The starting design was a helical minibinder of 63 residues, set with its first and third helices and a loop against the helices, strands and one loop of peptidyl-tRNA hydrolase from Pseudomonadota.

Target sequence: MSHDSMTPAGTATARRIIVVYRADLPMMTRAKGEVQFGHAVAGLLHQTDAALFAAYMADGQPKISMEVGSLNDLLRIQAKAFRRGVTAFLVEDAAHTVFDQPTITCIGLGPMTKTDGNSITRGAKMRS

Starting design: MSKTDLAIYVLEQYYRKQGIPITFEETKKRWDKFPKSDRETMVSIRSIMYDEIPDEVKEALKQ

The predicted pose of the binder on its target:
């Protein structure tokens, strides 16, 4: 499982993806959330250069699921990511799936350092 | 330019940054379908969203 020696050894280049959901969507089922996570990861990795992608894969593709209370908070996270130069991918679910209308559901962030992740997602909580 | 038009313009730039080739009119059609409360949220925090748009667009929005 996770070992501190592995993480420190790759800390400068070790990167994680964080997907942050908005918690104010009562129609968001577990299965739908899984699909939204997939969209976020795909969008981020499409923008990731080959060297970083290979390193991310070799490190085990670390991924974290978090949530904030509202769209307002989600968009504030998006702005923090841009100020730090971290890739963000805002996920929109189509109207004719689970939601009656197009819906911003989550934001993907990274791959990025632990320091950037902590700064950008301050105030969000782990999704469980 | 109205506050709503600014929010739509910012949304257009986010779509483009994410790889969606879209025009303002196409963005407005998508915008009209969003829940009213989400549209209101996007209008009210457009200054935060402003930080993530390209510098060229930021300059245009200052006009």

Every structure and binding effect described here was predicted by computation, not measured. Residues belong to the binder unless marked as the target's.

In helix 1, Y14 and K17 lay against target F82, while Y15 hydrogen-bonded to target E92 and Q18 to the backbone of target L90. The loop residue F34 rested among target E92, P102 and I104. Helix 3 ran along target L71, N72 and L75, and its D38 formed a salt bridge with target R22.

## Trial 1: Y15W and M42L

Y15W replaced the tyrosine bonded to target E92, and M42L a helix 3 methionine that grazed target L75 and I104. The variant scored far below the starting design and could not be placed reliably. Loss of the tyrosine hydroxyl may have contributed.

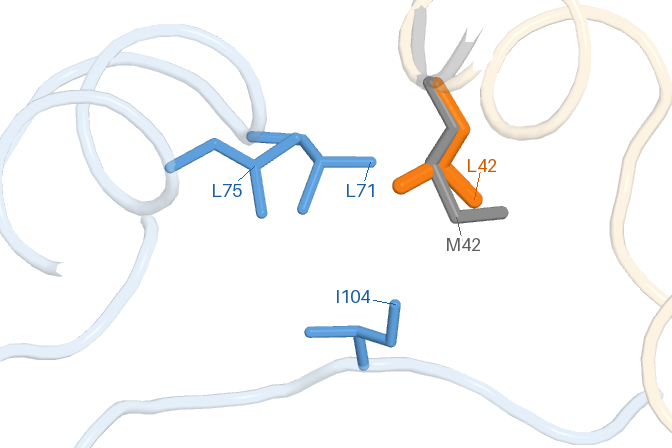
M42L beside target L71, L75 and I104, with the old side chain gray, the new one orange and target residues blue. Only one of the repeated predictions is pictured each time, with dashes for its possible hydrogen bonds; the text counts only contacts that most of the models share.

## Trial 2: R30S and M49I

R30S in helix 2 and M49I in helix 3 altered residues that only brushed target E92 and L75, respectively. The pair was predicted to be strongly deleterious. No dependable pose emerged, a result those marginal contacts do not explain.

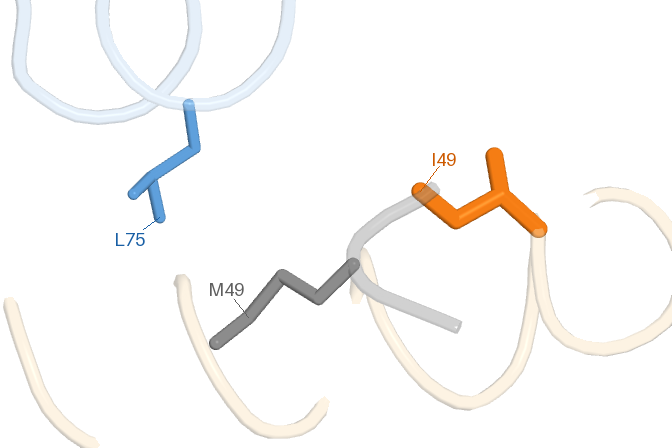
M49I near target L75, with the variant laid onto the earlier design's pose.

## Trial 3: K17N and F34Y

K17N shortened the lysine lying on target F82, while F34Y added a hydroxyl to the ring among target E92, P102 and I104. The variant scored below the working design, still the starting sequence. Its placement was uncertain, and either the shorter reach or the more polar ring could have been responsible.

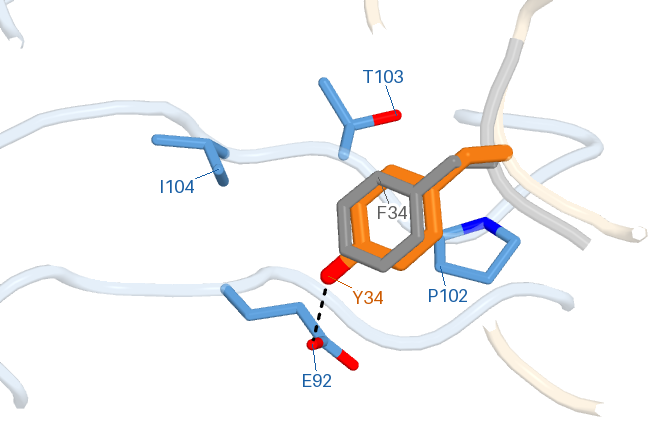
F34Y beside target E92, P102, T103 and I104.

## Trial 4: F34L and I45N

F34L removed the same ring, and I45N changed the helix 3 residue against target N72 and L75. Together they were predicted to be deleterious. The pose was unresolved, plausibly because both substitutions gave up nonpolar surface.

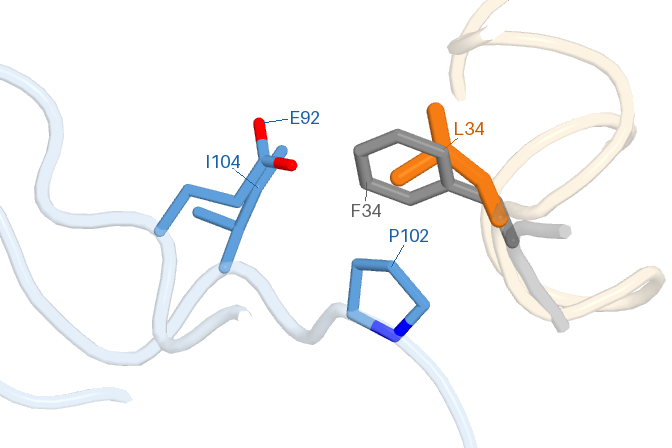
F34L beside target E92, P102 and I104.

## Trial 5: Q18Y and F34W

Q18Y replaced the glutamine against target F89 and L90, and F34W enlarged the ring beside target P102 and I104. This combination scored far below the working design. It yielded no trustworthy pose, perhaps because the added bulk fitted poorly.

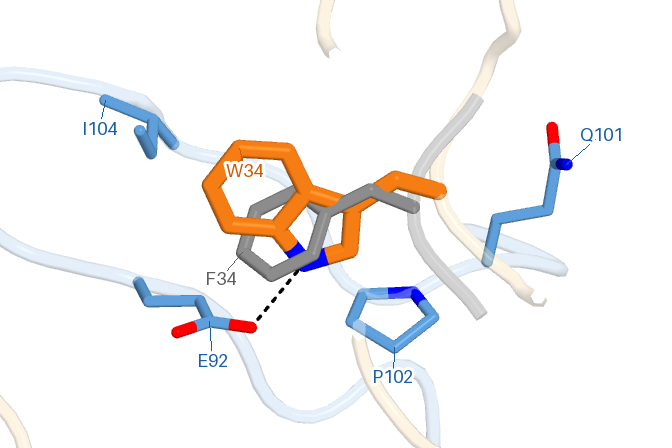
F34W beside target E92, Q101, P102 and I104.

## Trial 6: F34R and E52D

F34R put a charge where the ring met target E92, P102 and I104, and E52D shortened a helix 3 residue touching target F82. The predicted effect was deleterious. R34 formed a salt bridge with target E92 and M42 reached target I104, but the ring's packing was gone, D52 had no stable partner and I45 left target N72. The charge pair apparently could not repay those losses.

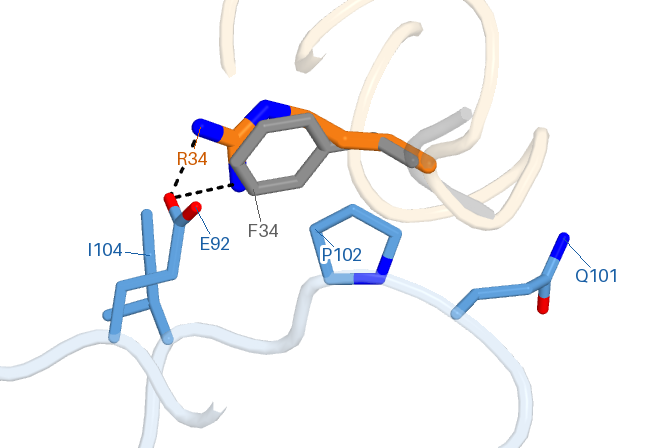
F34R beside target E92, Q101, P102 and I104.

## Trial 7: K33G and E52F

K33G removed a helix 2 side chain at a position touching target P102, and E52F replaced the glutamate against target F82. The pair was predicted to be neutral and was not retained. G33 kept the backbone hydrogen bond to target Q101 but lost target P102, F52 still met target F82, and I45 left target N72. Neither original side chain seemed essential, although opposing effects may have cancelled.

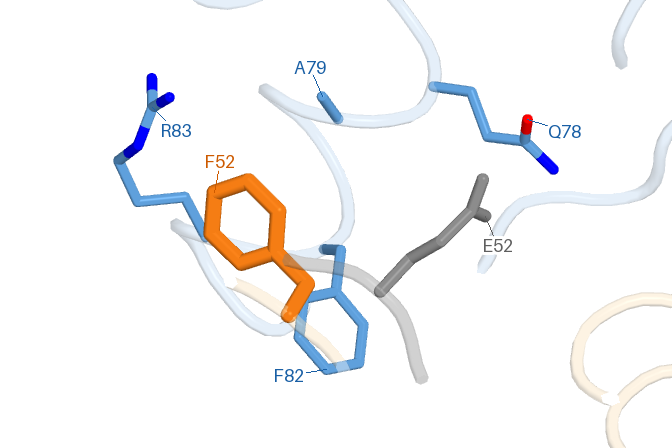
E52F beside target Q78, A79, F82 and R83.

## Trial 8: Y14S and R46Y

Y14S removed a ring lying against target Q78 and F82, while R46Y replaced a helix 3 arginine with no lasting target contact. The variant scored far above the working design and took its place. S14 and Y46 both hydrogen-bonded to target Q78, and Y46 lay across target L75 and Q78. M42 gained target L75 and M49 gained target F82, which E52 left. Moving the ring between helices may have seated helix 3 better, though neither substitution was tested alone.

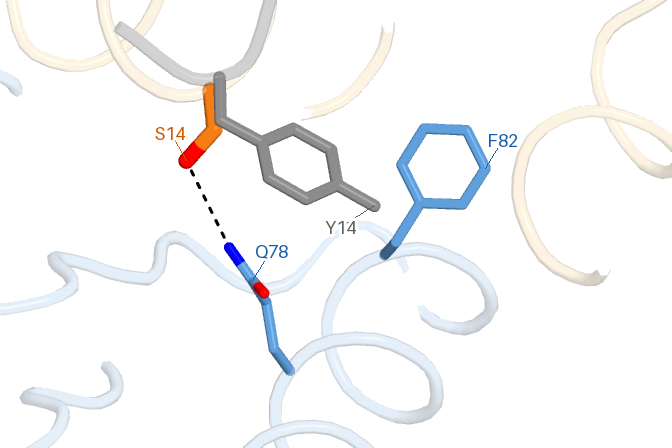
Y14S beside target Q78 and F82.

## Trial 9: F34W and T41V

With S14 and Y46 in place, F34W enlarged the ring among target E92, P102 and I104, and T41V removed a helix 3 hydroxyl beside target L71 and N72. The result scored below the working design. Both residues kept their partners, but D38 lost its salt bridge to target R22, suggesting a local displacement.

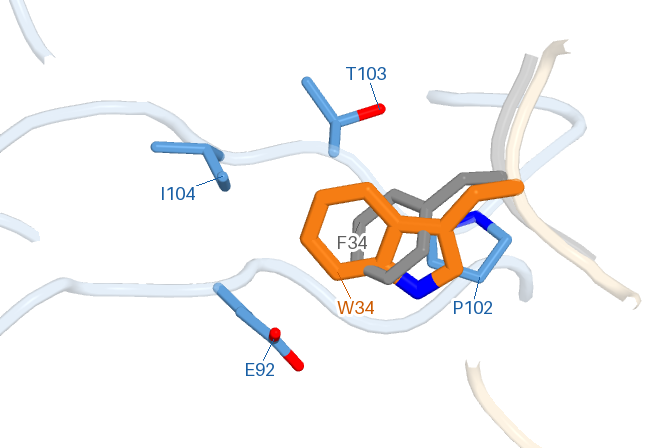
F34W beside target E92, P102, T103 and I104.

## Trial 10: F34M and P35S

F34M replaced that ring with a flexible chain, and P35S changed the adjacent proline touching target Q101. The prediction was strongly deleterious. M34 retained target P102 and I104 but not E92, and S35 scarcely reached target Q101. Although M42 gained target I104, K33 lost its backbone bond and Q18 its packing against target L90. A looser loop could account for this.

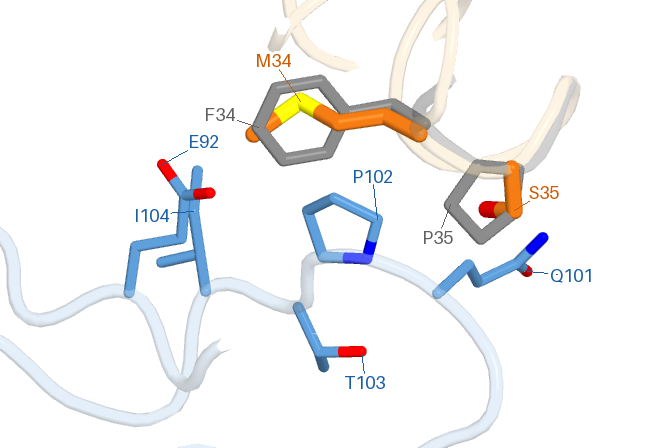
F34M and P35S beside target E92, Q101, P102, T103 and I104.

## Trial 11: Q18Y and T41I

Q18Y enlarged the residue against target F89 and L90, and T41I the one against target L71 and N72. The variant scored far below the working design. Both kept their contacts, including the bond to the backbone of target L90, so the contacts leave this result unexplained.

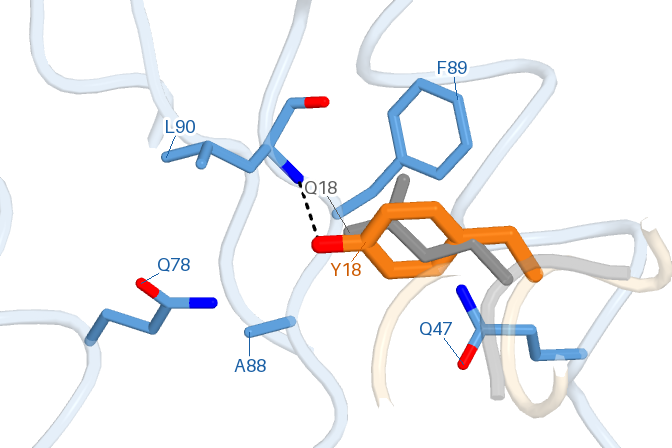
Q18Y beside target Q47, Q78, A88, F89 and L90.

## Trial 12: Q13Y and K33A

Q13Y replaced a helix 1 glutamine lacking a stable target partner, and K33A trimmed the lysine beside target Q101 and P102. Predicted to be strongly beneficial, both entered the working design. Y13 settled against target F82, with K17 again in contact there, while A33 preserved the backbone bond and the packing. Aromatic contact with target F82 is a plausible cause, but the alanine may also have helped.

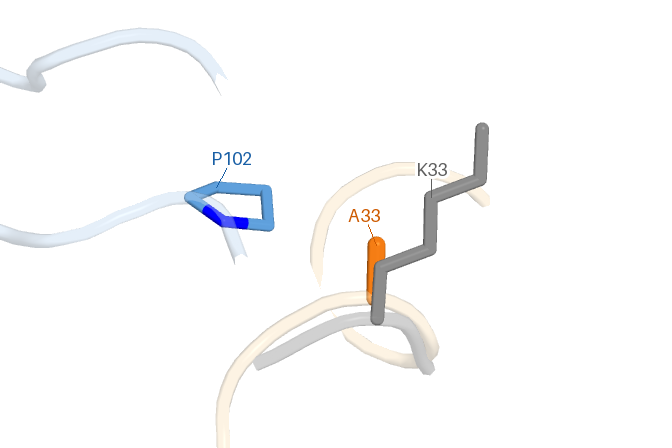
K33A beside target P102.

## Trial 13: Q18F and P35M

Q18F removed the amide bonded to the backbone of target L90, and P35M replaced the proline against target Q101. The pair scored far below the new working design, with no reliable placement. Losing a hydrogen bond, loop rigidity or both may have been the cause.

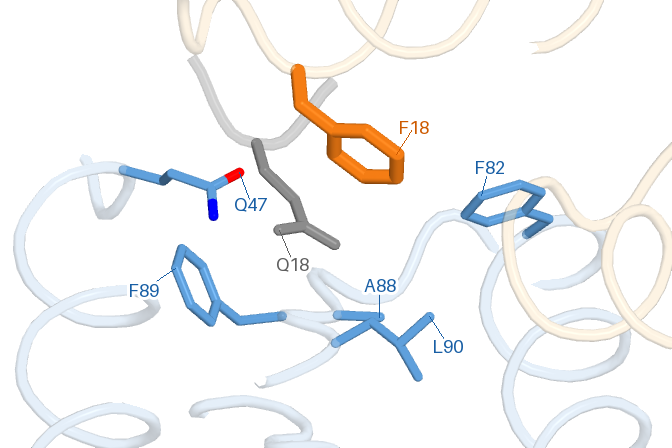
Q18F near target Q47, F82, A88, F89 and L90, with the variant laid onto the earlier design's pose.

## Trial 14: A33G and D38K

A33G pared back the residue beside target P102, while D38K reversed the charge paired with target R22. These substitutions were predicted to be strongly deleterious, and the pose was indeterminate. Because glycine had been tolerated in trial 7, repulsion between K38 and target R22 is the likelier explanation.

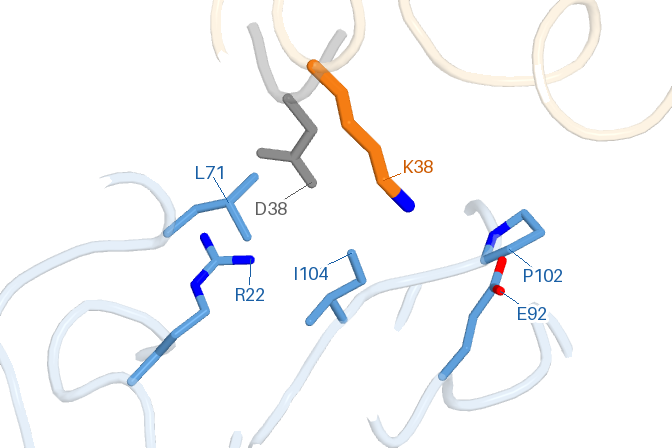
D38K beside target R22, L71, E92, P102 and I104.

## Trial 15: D38P and E52I

D38P replaced the aspartate paired with target R22, and E52I a glutamate by then paired with target R83. The variant scored below the working design. P38 only grazed target L71, I52 lay against target R83, and both salt bridges were gone. A33 also lost its contacts and Y15 its packing against target E92, so the disturbance probably extended beyond the charges.

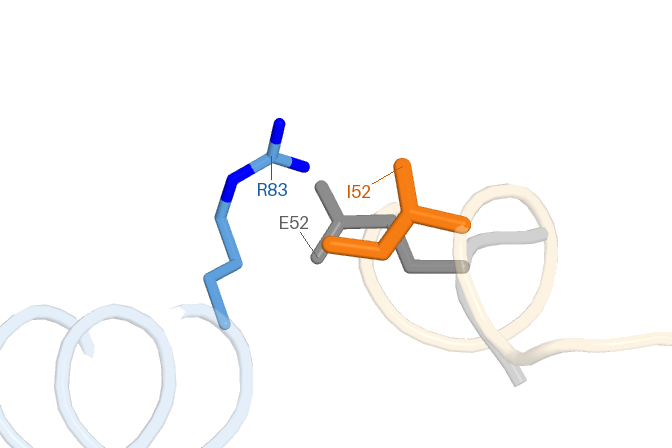
E52I beside target R83.

## Trial 16: K17A and F34M

K17A truncated the lysine on target F82, and F34M replaced the ring among target E92, P102 and I104. A strongly deleterious effect was predicted. A17 merely brushed target Q47, M34 made only a backbone bond to target Q101, and Y15 no longer packed against target E92. Reduced packing at both sites was the likely cost.

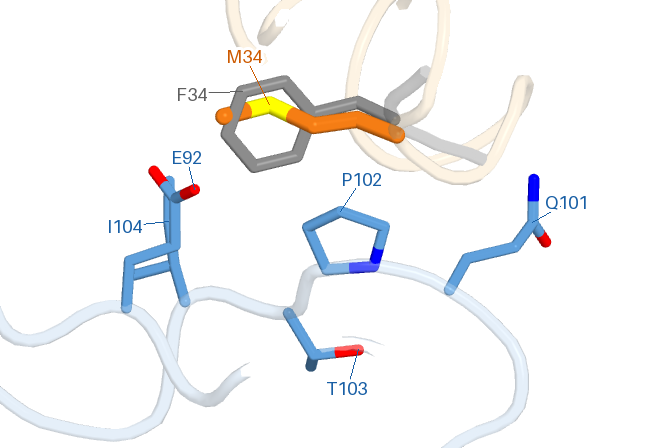
F34M beside target E92, Q101, P102, T103 and I104.

## Trial 17: F34N and D38N

F34N exchanged the same ring for a small amide, and D38N neutralized the partner of target R22. This variant scored far below the working design. N34 hardly reached target Q101 and P102, and N38 kept target L71 without the salt bridge. K17 and A33 also lost their contacts, suggesting that the replaced residues had helped to position the wider interface.

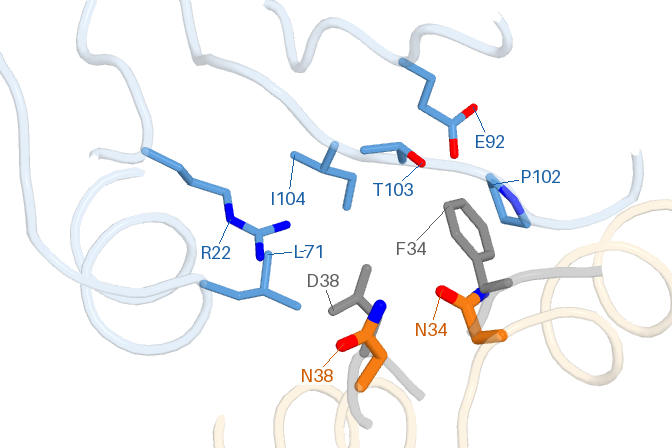
F34N and D38N beside target R22, L71, E92, P102, T103 and I104.

## The resulting design and the target's preferences

The best design carried Q13Y, Y14S, K33A and R46Y. It scored far above the start and had a confidently predicted interface.

Final design: MSKTDLAIYVLEYSYRKQGIPITFEETKKRWDAFPKSDRETMVSIYSIMYDEIPDEVKEALKQ

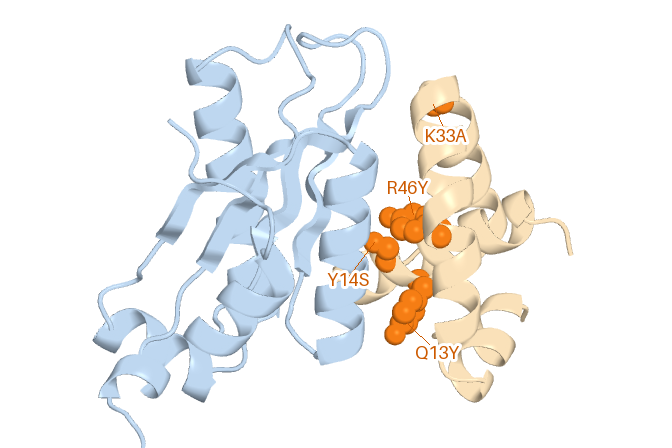
The final complex, with the target pale blue, the binder pale orange and side chains that differ from the start as orange spheres.

The predictions favored fuller coverage of the target helix bearing L75, Q78 and F82: tyrosines at binder positions 13 and 46, a small hydrogen-bonding residue at 14, and long side chains at 17, 42 and 49. They also favored keeping phenylalanine at 34 against target P102 and I104, proline at 35, an acid at 38 facing target R22, and the hydrogen bonds of Y15 and Q18. Position 33 bonded through its backbone and could be small.

Every variant that replaced F34, D38, Q18, P35, K17 or T41 scored lower. Since substitutions were always paired, these preferences remain inferences, but the predictions argued against resizing or polarizing the ring at 34, removing the negative charge at 38, and placing an aromatic residue at 18.